The target was thioredoxin from Bacillales.

Target sequence: MEAVTTLTALQDRIADSDQLLVYVSHPTCSVCHSLKPQVEEMLTEFPDIEAVAIDSDQVPEIAGAYSIFTVPVVLFFLDGRETLRRARFVPIGELTHQLERLQEMRG

Starting nanobody, numbered sequentially along the chain: EVQLVESGGGLVQPGGSLTLSCAASGFTISGSHMAWYRQAPGKKRELVAFITTSSNGAYMDSVKGRFTISRDNAKNSVYLQMNSLRAEDTAVYYCAAFDVVDPSESWGQGTLVTVSS

Computed backbone of the complex, before any changes:
């Protein structure tokens, strides 16, 4: 999962990607460490979804831009629009189901 | 008991400066992102400044270059240095703490800043 290190870079990826998953973490978050490989494994089932990781400590601007104050957060963007937000407790089965539904709605 | 207590508000002329302080008790701020919010009469509360656990700060556009947020984990305190104050900065200012990994947030009761001739 590619790391993004500025708010501008994140916004460029959101604008440039048809489907983008954004993984928001923090260096001290042990749950984020265990969840990230599960998200990466899930994404192998969705080859058309691009994914980026962003560190909320490195990029404080994400708090104001996306109202992200705690981690982990998973965001999903379709055609530059936020369509899914999961925070704190992110069961992978539920996330997978939600992404499958959103892809079906694209047709 | 978890508390955030703001101080340093008051009446100041346009172009003046104030330093707001926020003292935390009942928890250590080292594991929290800290923020200053403000609420002007008749308006919604808005995020003014945000500081990460590693002291990386971000600001709303209208205060960039004028306000500086800082933290001192040893004193369990957060500060907002406000320079070049304008009438539109008049508001009640609130300190907030957001635990990075637990879904908890703490708020102070606020300190009033009035910018007037």

All structures and binding effects described here are computed predictions that only experiments could confirm.

## T52E/P103E

The first mutant, T52E/P103E, ranked lower than the starting design. Thr52, in the binder's CDR2 loop, had hydrogen-bonded to target Asp57 and rested against Pro60, while Pro103 in CDR3 had touched target Arg88. The mutant could not be placed reliably on the target. A glutamate beside Asp57 may have caused charge repulsion, though either mutation could have been responsible.

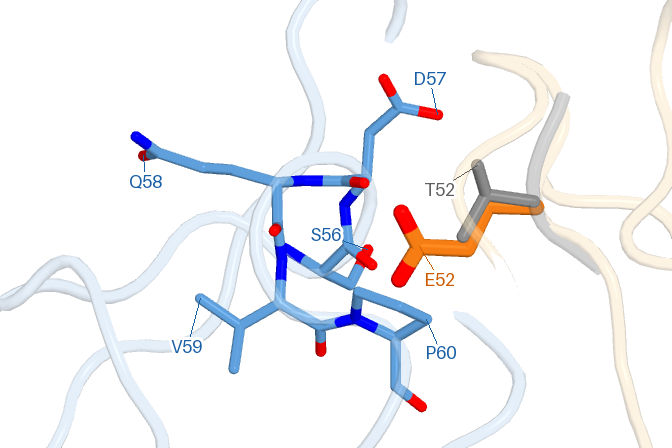
T52E laid onto the earlier pose near target Asp57 and Pro60, with the old side chain gray, the new one orange and target residues blue. These views use one predicted model apiece and draw its polar contacts as dashes; the text goes by what most predictions agree on, which may be fewer bonds.

## F98A

F98A ranked worse than the start. Phe98 in CDR3 had packed against target Phe69, and with alanine there the binding mode became uncertain. Cutting the ring back to a methyl group probably removed a useful aromatic contact.

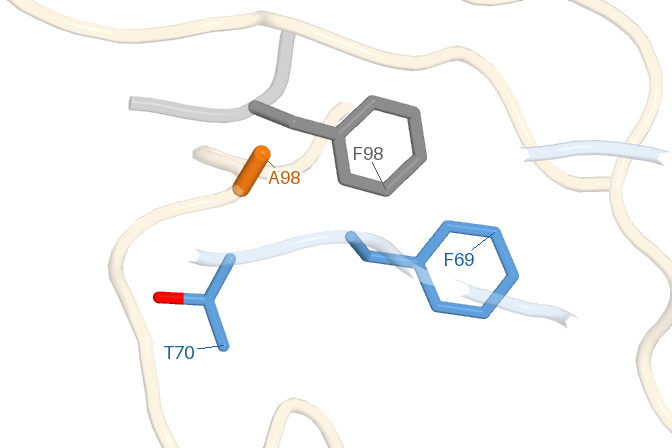
F98A with target Phe69 and Thr70.

## S54T

The predicted effect of S54T was negative. Ser54 in CDR2 had hydrogen-bonded to target Asp57 through both backbone and side chain. Threonine keeps the hydroxyl and adds a methyl group, but this mutant gave no dependable structure of the complex, leaving the cause unclear.

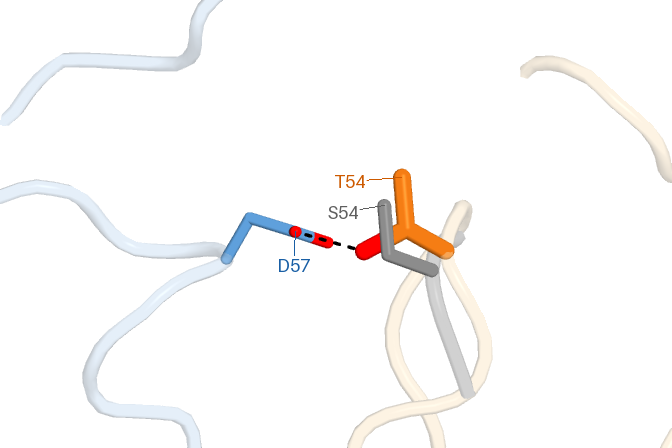
S54T beside target Asp57.

## F98A/P103I

F98A/P103I ranked below the start. It replaced the CDR3 side chains that had lain against target Phe69 and Arg88, and no clear binding orientation emerged. F98A had already been unfavorable alone, and isoleucine at binder position 103 did not rescue it.

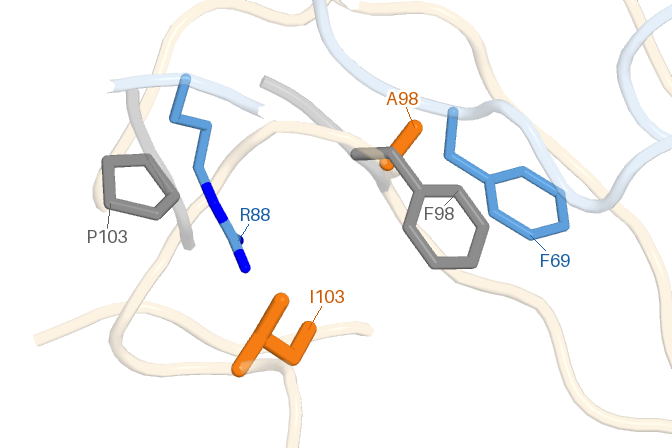
F98A/P103I laid onto the earlier pose, with target Phe69 and Arg88.

## T53N/P103E

Together, T53N/P103E were expected to hurt. Thr53 in CDR2 had hydrogen-bonded to both His26 and Asp57 of the target, and the mutant had no trustworthy placement. Asparagine may have lacked the geometry to bridge those residues. Glutamate near target Arg88 might seem a natural charge match, but both mutants carrying P103E ranked lower, and neither isolated its effect.

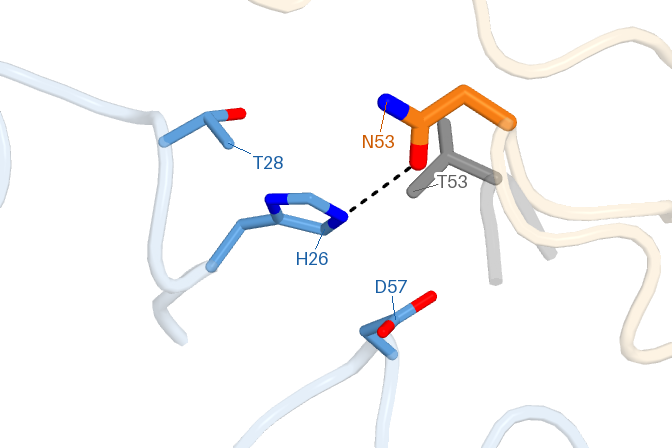
T53N with target His26, Thr28 and Asp57.

## H33V/V100Y

H33V/V100Y ranked worse, leaving the starting design as the current lead. His33 in CDR1 had only grazed target His26, Ser56 and Phe69. Val100 in CDR3 had leaned on target His26 and shared a backbone-to-backbone hydrogen bond with Val71. The mutant's complex was too uncertain to read, so crowding by tyrosine and loss of the polar histidine both remained possible causes.

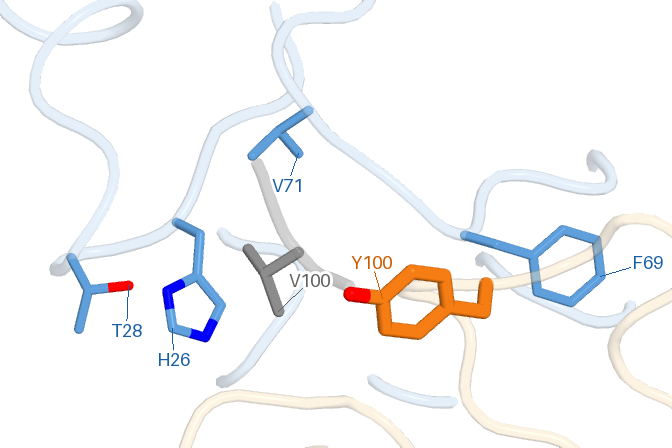
V100Y laid onto the earlier pose, with target His26, Thr28, Phe69 and Val71.

## F98H/P103H

F98H/P103H ranked higher and became the current lead. Binder His98 kept the contact with target Phe69. His103 stayed against target Arg88 and added a hydrogen bond to the backbone of Val71, something proline's side chain cannot do. Elsewhere, framework Leu47 gained a contact with target Ala63, while binder Val101 lost its contact with target Cys29. The new hydrogen bond was a plausible benefit, but this mutant could not separate the two histidines.

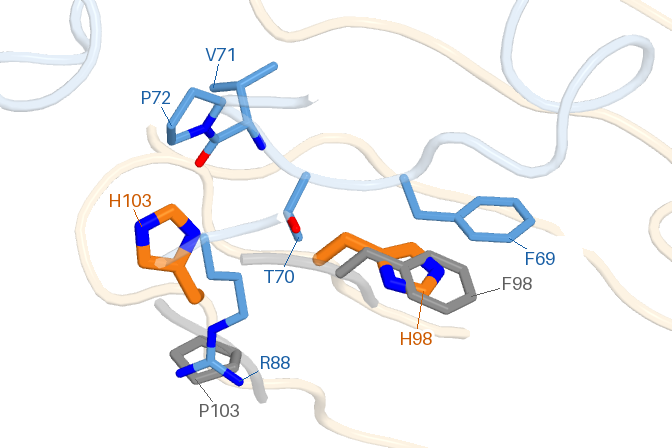
F98H/P103H with target Phe69, Thr70, Val71, Pro72 and Arg88.

## G57T

Adding G57T had a positive predicted effect, and the mutation was carried forward. This CDR2 position only brushed target Pro60, whether as glycine or threonine. The gains appeared elsewhere: binder Asn56 added a hydrogen bond to target Asp57, and the backbone of binder Asp99 formed one to target Thr70. Replacing a flexible glycine may have steadied the loop and helped indirectly.

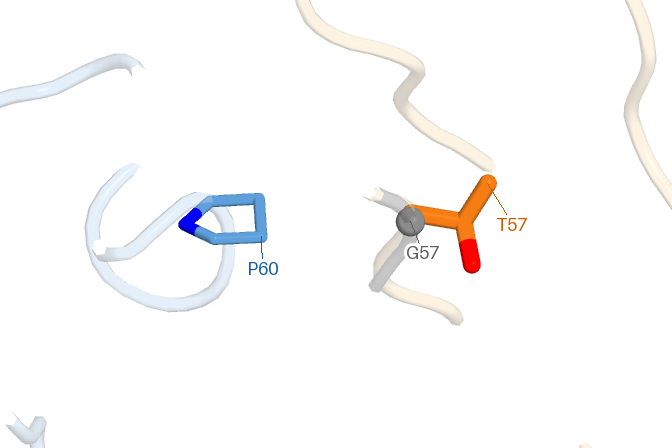
G57T near target Pro60.

## H98F

The reversion H98F ranked lower than the current lead. Phenylalanine still met target Phe69, but the backbone hydrogen bond from binder Asp99 to target Thr70 disappeared. This isolated position 98 and favored histidine in this background, perhaps because its smaller, polar ring let the neighboring backbone sit better.

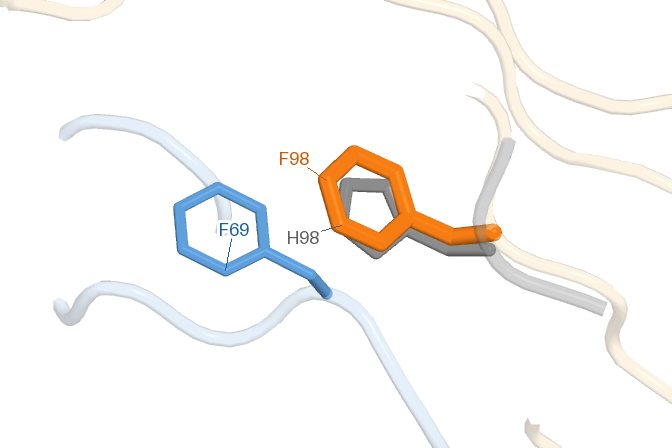
H98F beside target Phe69.

## H33Q/V100H

The pair H33Q/V100H was expected to hurt. In the current lead, binder His33 hydrogen-bonded to target Ser56 and touched Asp57, whereas glutamine bonded to the backbone of target Phe69. Binder His100 kept valine's contact with target His26 and also reached Thr70 and Val71.

Meanwhile, binder Thr53 lost its packing against target His26 and a hydrogen bond to Asp57, and binder Asp99 lost its bond to target Thr70. The new contacts apparently did not make up for those disturbed.

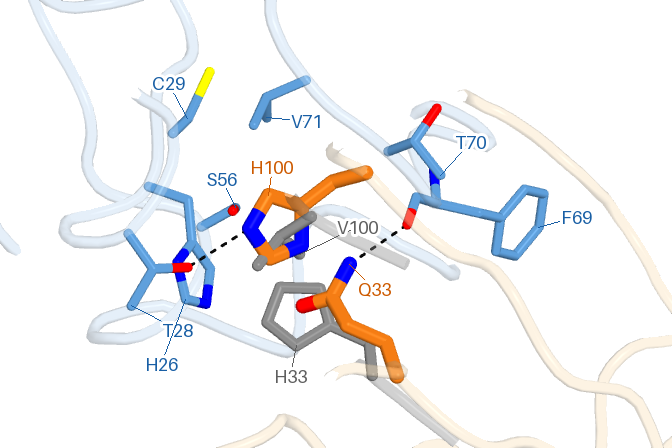
H33Q/V100H with target residues including His26, Ser56, Phe69, Thr70 and Val71.

## S54T/D99S

S54T/D99S ranked better and took over as the current lead. Binder Thr54 preserved serine's hydrogen bonds to target Asp57 and also nestled against that residue. Ser99 in CDR3 retained the backbone bond to target Thr70, and neighboring Val100 gained a contact with target Val71.

S54T alone had ranked lower in the starting design. Either the intervening mutations changed how threonine fitted, or D99S supplied the benefit by removing a charge and some bulk. The comparison could not tell these apart.

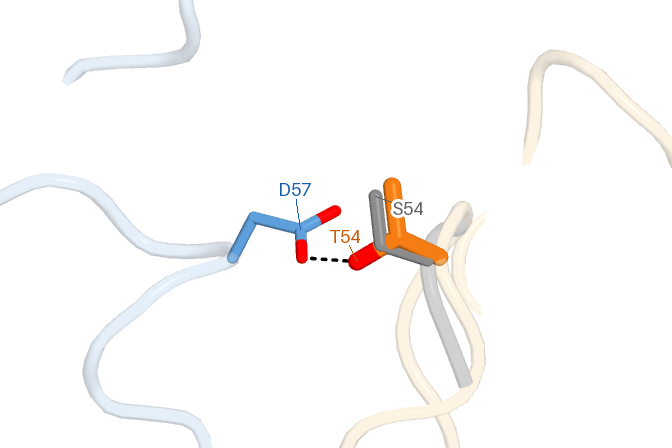
S54T with target Asp57.

## H33F

H33F ranked far lower than the current lead. Binder His33 had hydrogen-bonded to target Ser56, and with phenylalanine the nanobody had no well-defined position on the target. Phenylalanine offers a ring without histidine's nitrogens, which suggested that aromatic character alone was not enough.

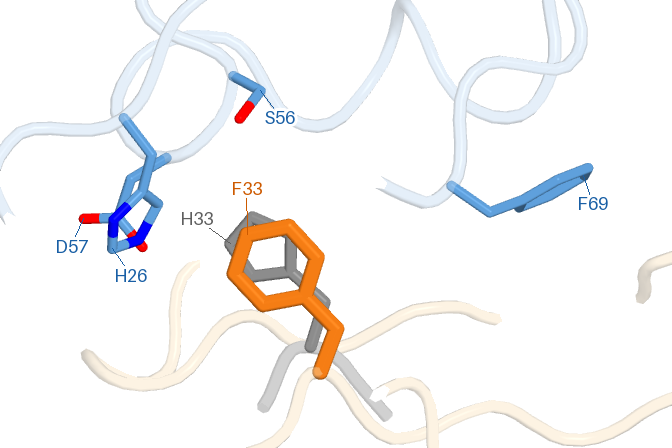
H33F with target His26, Ser56, Asp57 and Phe69.

## H33I

The predicted effect of H33I was strongly negative. Isoleucine's branched hydrocarbon side chain could not replace the hydrogen bond to target Ser56, and no reliable complex was obtained. A nonpolar group was probably a poor partner for this polar patch.

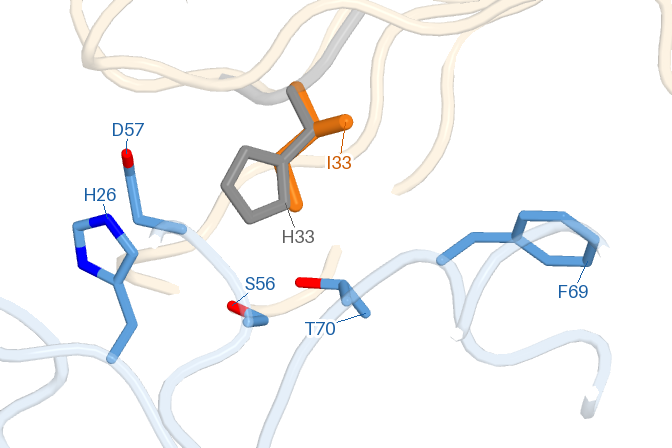
H33I laid onto the earlier pose, with target His26, Ser56, Asp57, Phe69 and Thr70.

## H98W

With H98W, the design ranked much worse. Tryptophan maintained histidine's contact with target Phe69 and extended to Thr70, so the contacts alone did not explain the drop. Its double ring may have been too large to sit comfortably there.

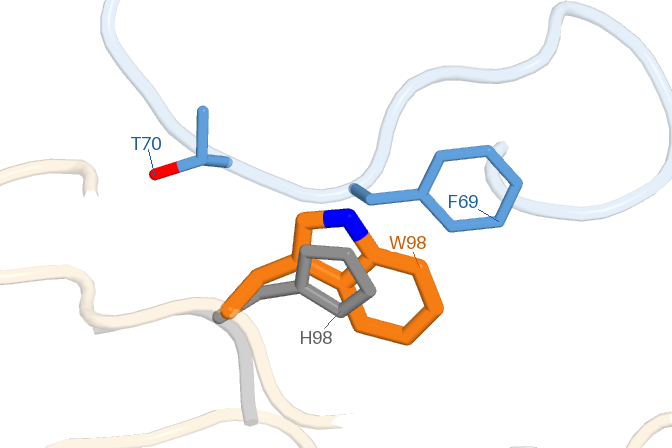
H98W with target Phe69 and Thr70.

## H33L

H33L was expected to hurt considerably. Leucine had no polar group to offer target Ser56, and the binding mode was again unresolved. Three differently shaped hydrophobic residues had now fared badly as single mutations here, pointing to a need for histidine's hydrogen bonding.

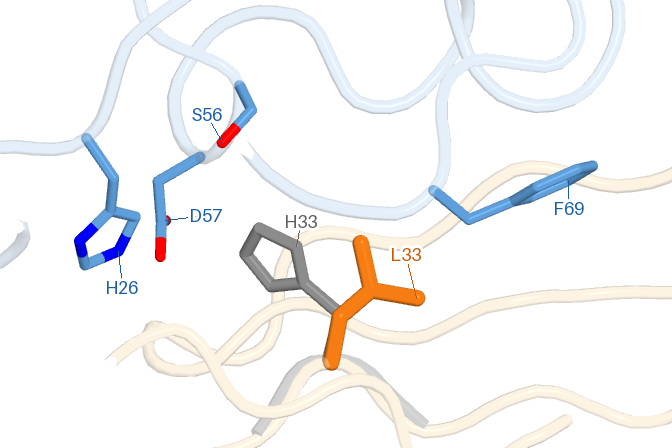
H33L laid onto the earlier pose, with target His26, Ser56, Asp57 and Phe69.

## H98Y

H98Y ranked far below the current lead. Tyrosine lay against target Phe69 as histidine had, and no change in contacts accounted for the result. Taken with alanine, phenylalanine and tryptophan, it suggested that binder position 98 needed a ring, and preferably a compact one.

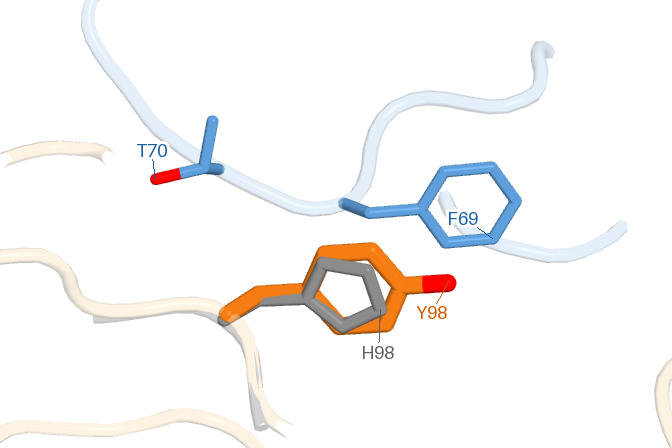
H98Y with target Phe69 and Thr70.

## G31T

G31T ranked higher and joined the current lead. Neither glycine nor threonine at this CDR1 position made a lasting contact with the target, so the interface offered no direct explanation. Threonine might have restrained the loop that carries binder His33.

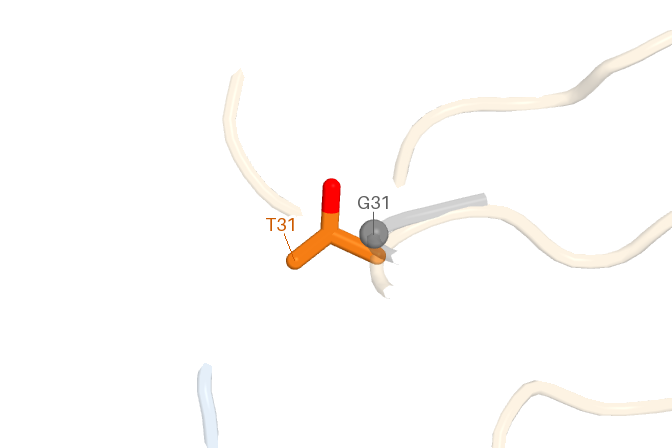
G31T, with no target residue close enough to be drawn.

## F50Y

For F50Y, the predicted effect was negative. Phe50 in CDR2 had covered a hydrophobic patch formed by target Pro60, Ala63 and Phe69. Tyrosine kept those contacts and added a hydrogen bond to the Phe69 backbone. Stripping water from the hydroxyl may have cost more than that bond returned.

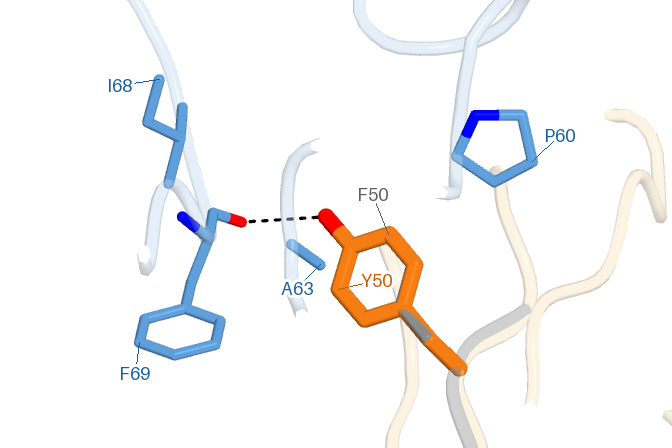
F50Y with target Pro60, Ala63, Ile68 and Phe69.

## S99E

S99E ranked much lower than the current lead. Binder Ser99 had made a backbone hydrogen bond to target Thr70, which glutamate hardly reached. Other CDR3 residues gained contacts: Val100 formed a backbone bond with target Val71, Val101 touched target Cys29, and His103 bonded to target Thr70.

However, binder His33 no longer packed against target Ser56, and binder Tyr37 and Phe50 both lost target Phe69. The longer, charged side chain seemed to shift the interface toward CDR3 at the expense of the aromatic contacts.

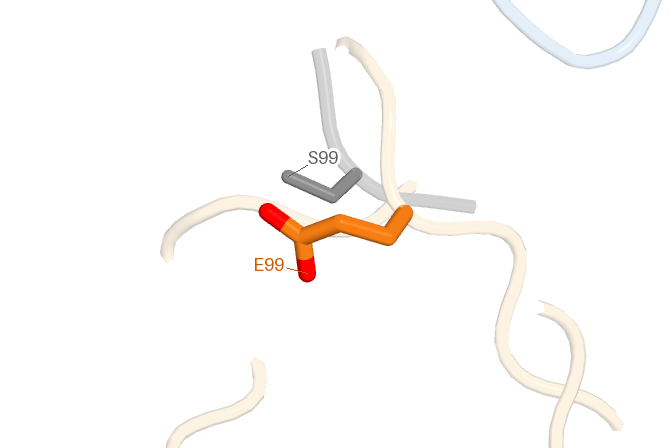
S99E, with no target residue close enough to be drawn.

## The final design and what this target wants

The best design overall was G31T/S54T/G57T/F98H/D99S/P103H. It ranked far higher than the start, and its interface was predicted with confidence.

Final sequence: EVQLVESGGGLVQPGGSLTLSCAASGFTISTSHMAWYRQAPGKKRELVAFITTTSNTAYMDSVKGRFTISRDNAKNSVYLQMNSLRAEDTAVYYCAAHSVVDHSESWGQGTLVTVSS

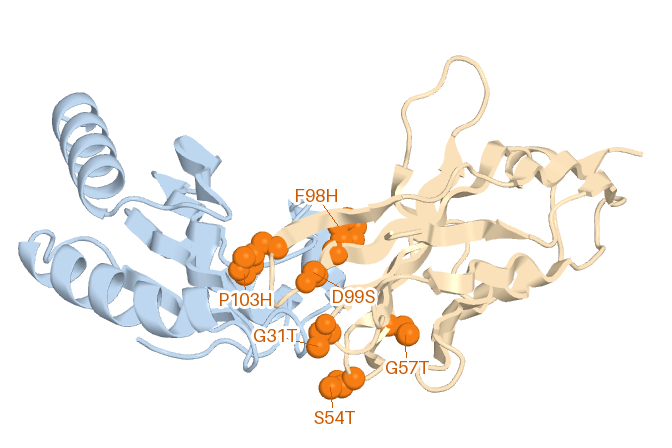
The whole final complex, with the target pale blue, the binder pale orange and side chains that differ from the start as orange spheres.

Around target Asp57, the predictions favored small, neutral hydrogen-bonding side chains. Binder Thr52, Thr53, Thr54 and Asn56 all bonded to it, with Thr53 also reaching target His26. Next door, histidine at binder position 33 was the preferred partner for target Ser56.

The hydrophobic patch of target Pro60, Ala63 and Phe69 was covered by binder Tyr37, Leu47, Phe50, Ala58 and His98. Here the predictions preferred phenylalanine to tyrosine at position 50, and histidine to larger rings at 98.

Along CDR3, the favored combination was a small Ser99 with its backbone bonded to target Thr70, a compact Val100 against target His26 and Val71, and His103 lying against target Val31 and Arg88 while bonding to the Val71 backbone. Threonine also outranked glycine at binder positions 31 and 57, despite little or no target contact.

The predictions argued against hydrophobic replacements for binder His33, alanine or bulky rings at 98, and glutamate at 99. They also disfavored new contacts that came at the cost of the existing network around target Asp57 and Phe69.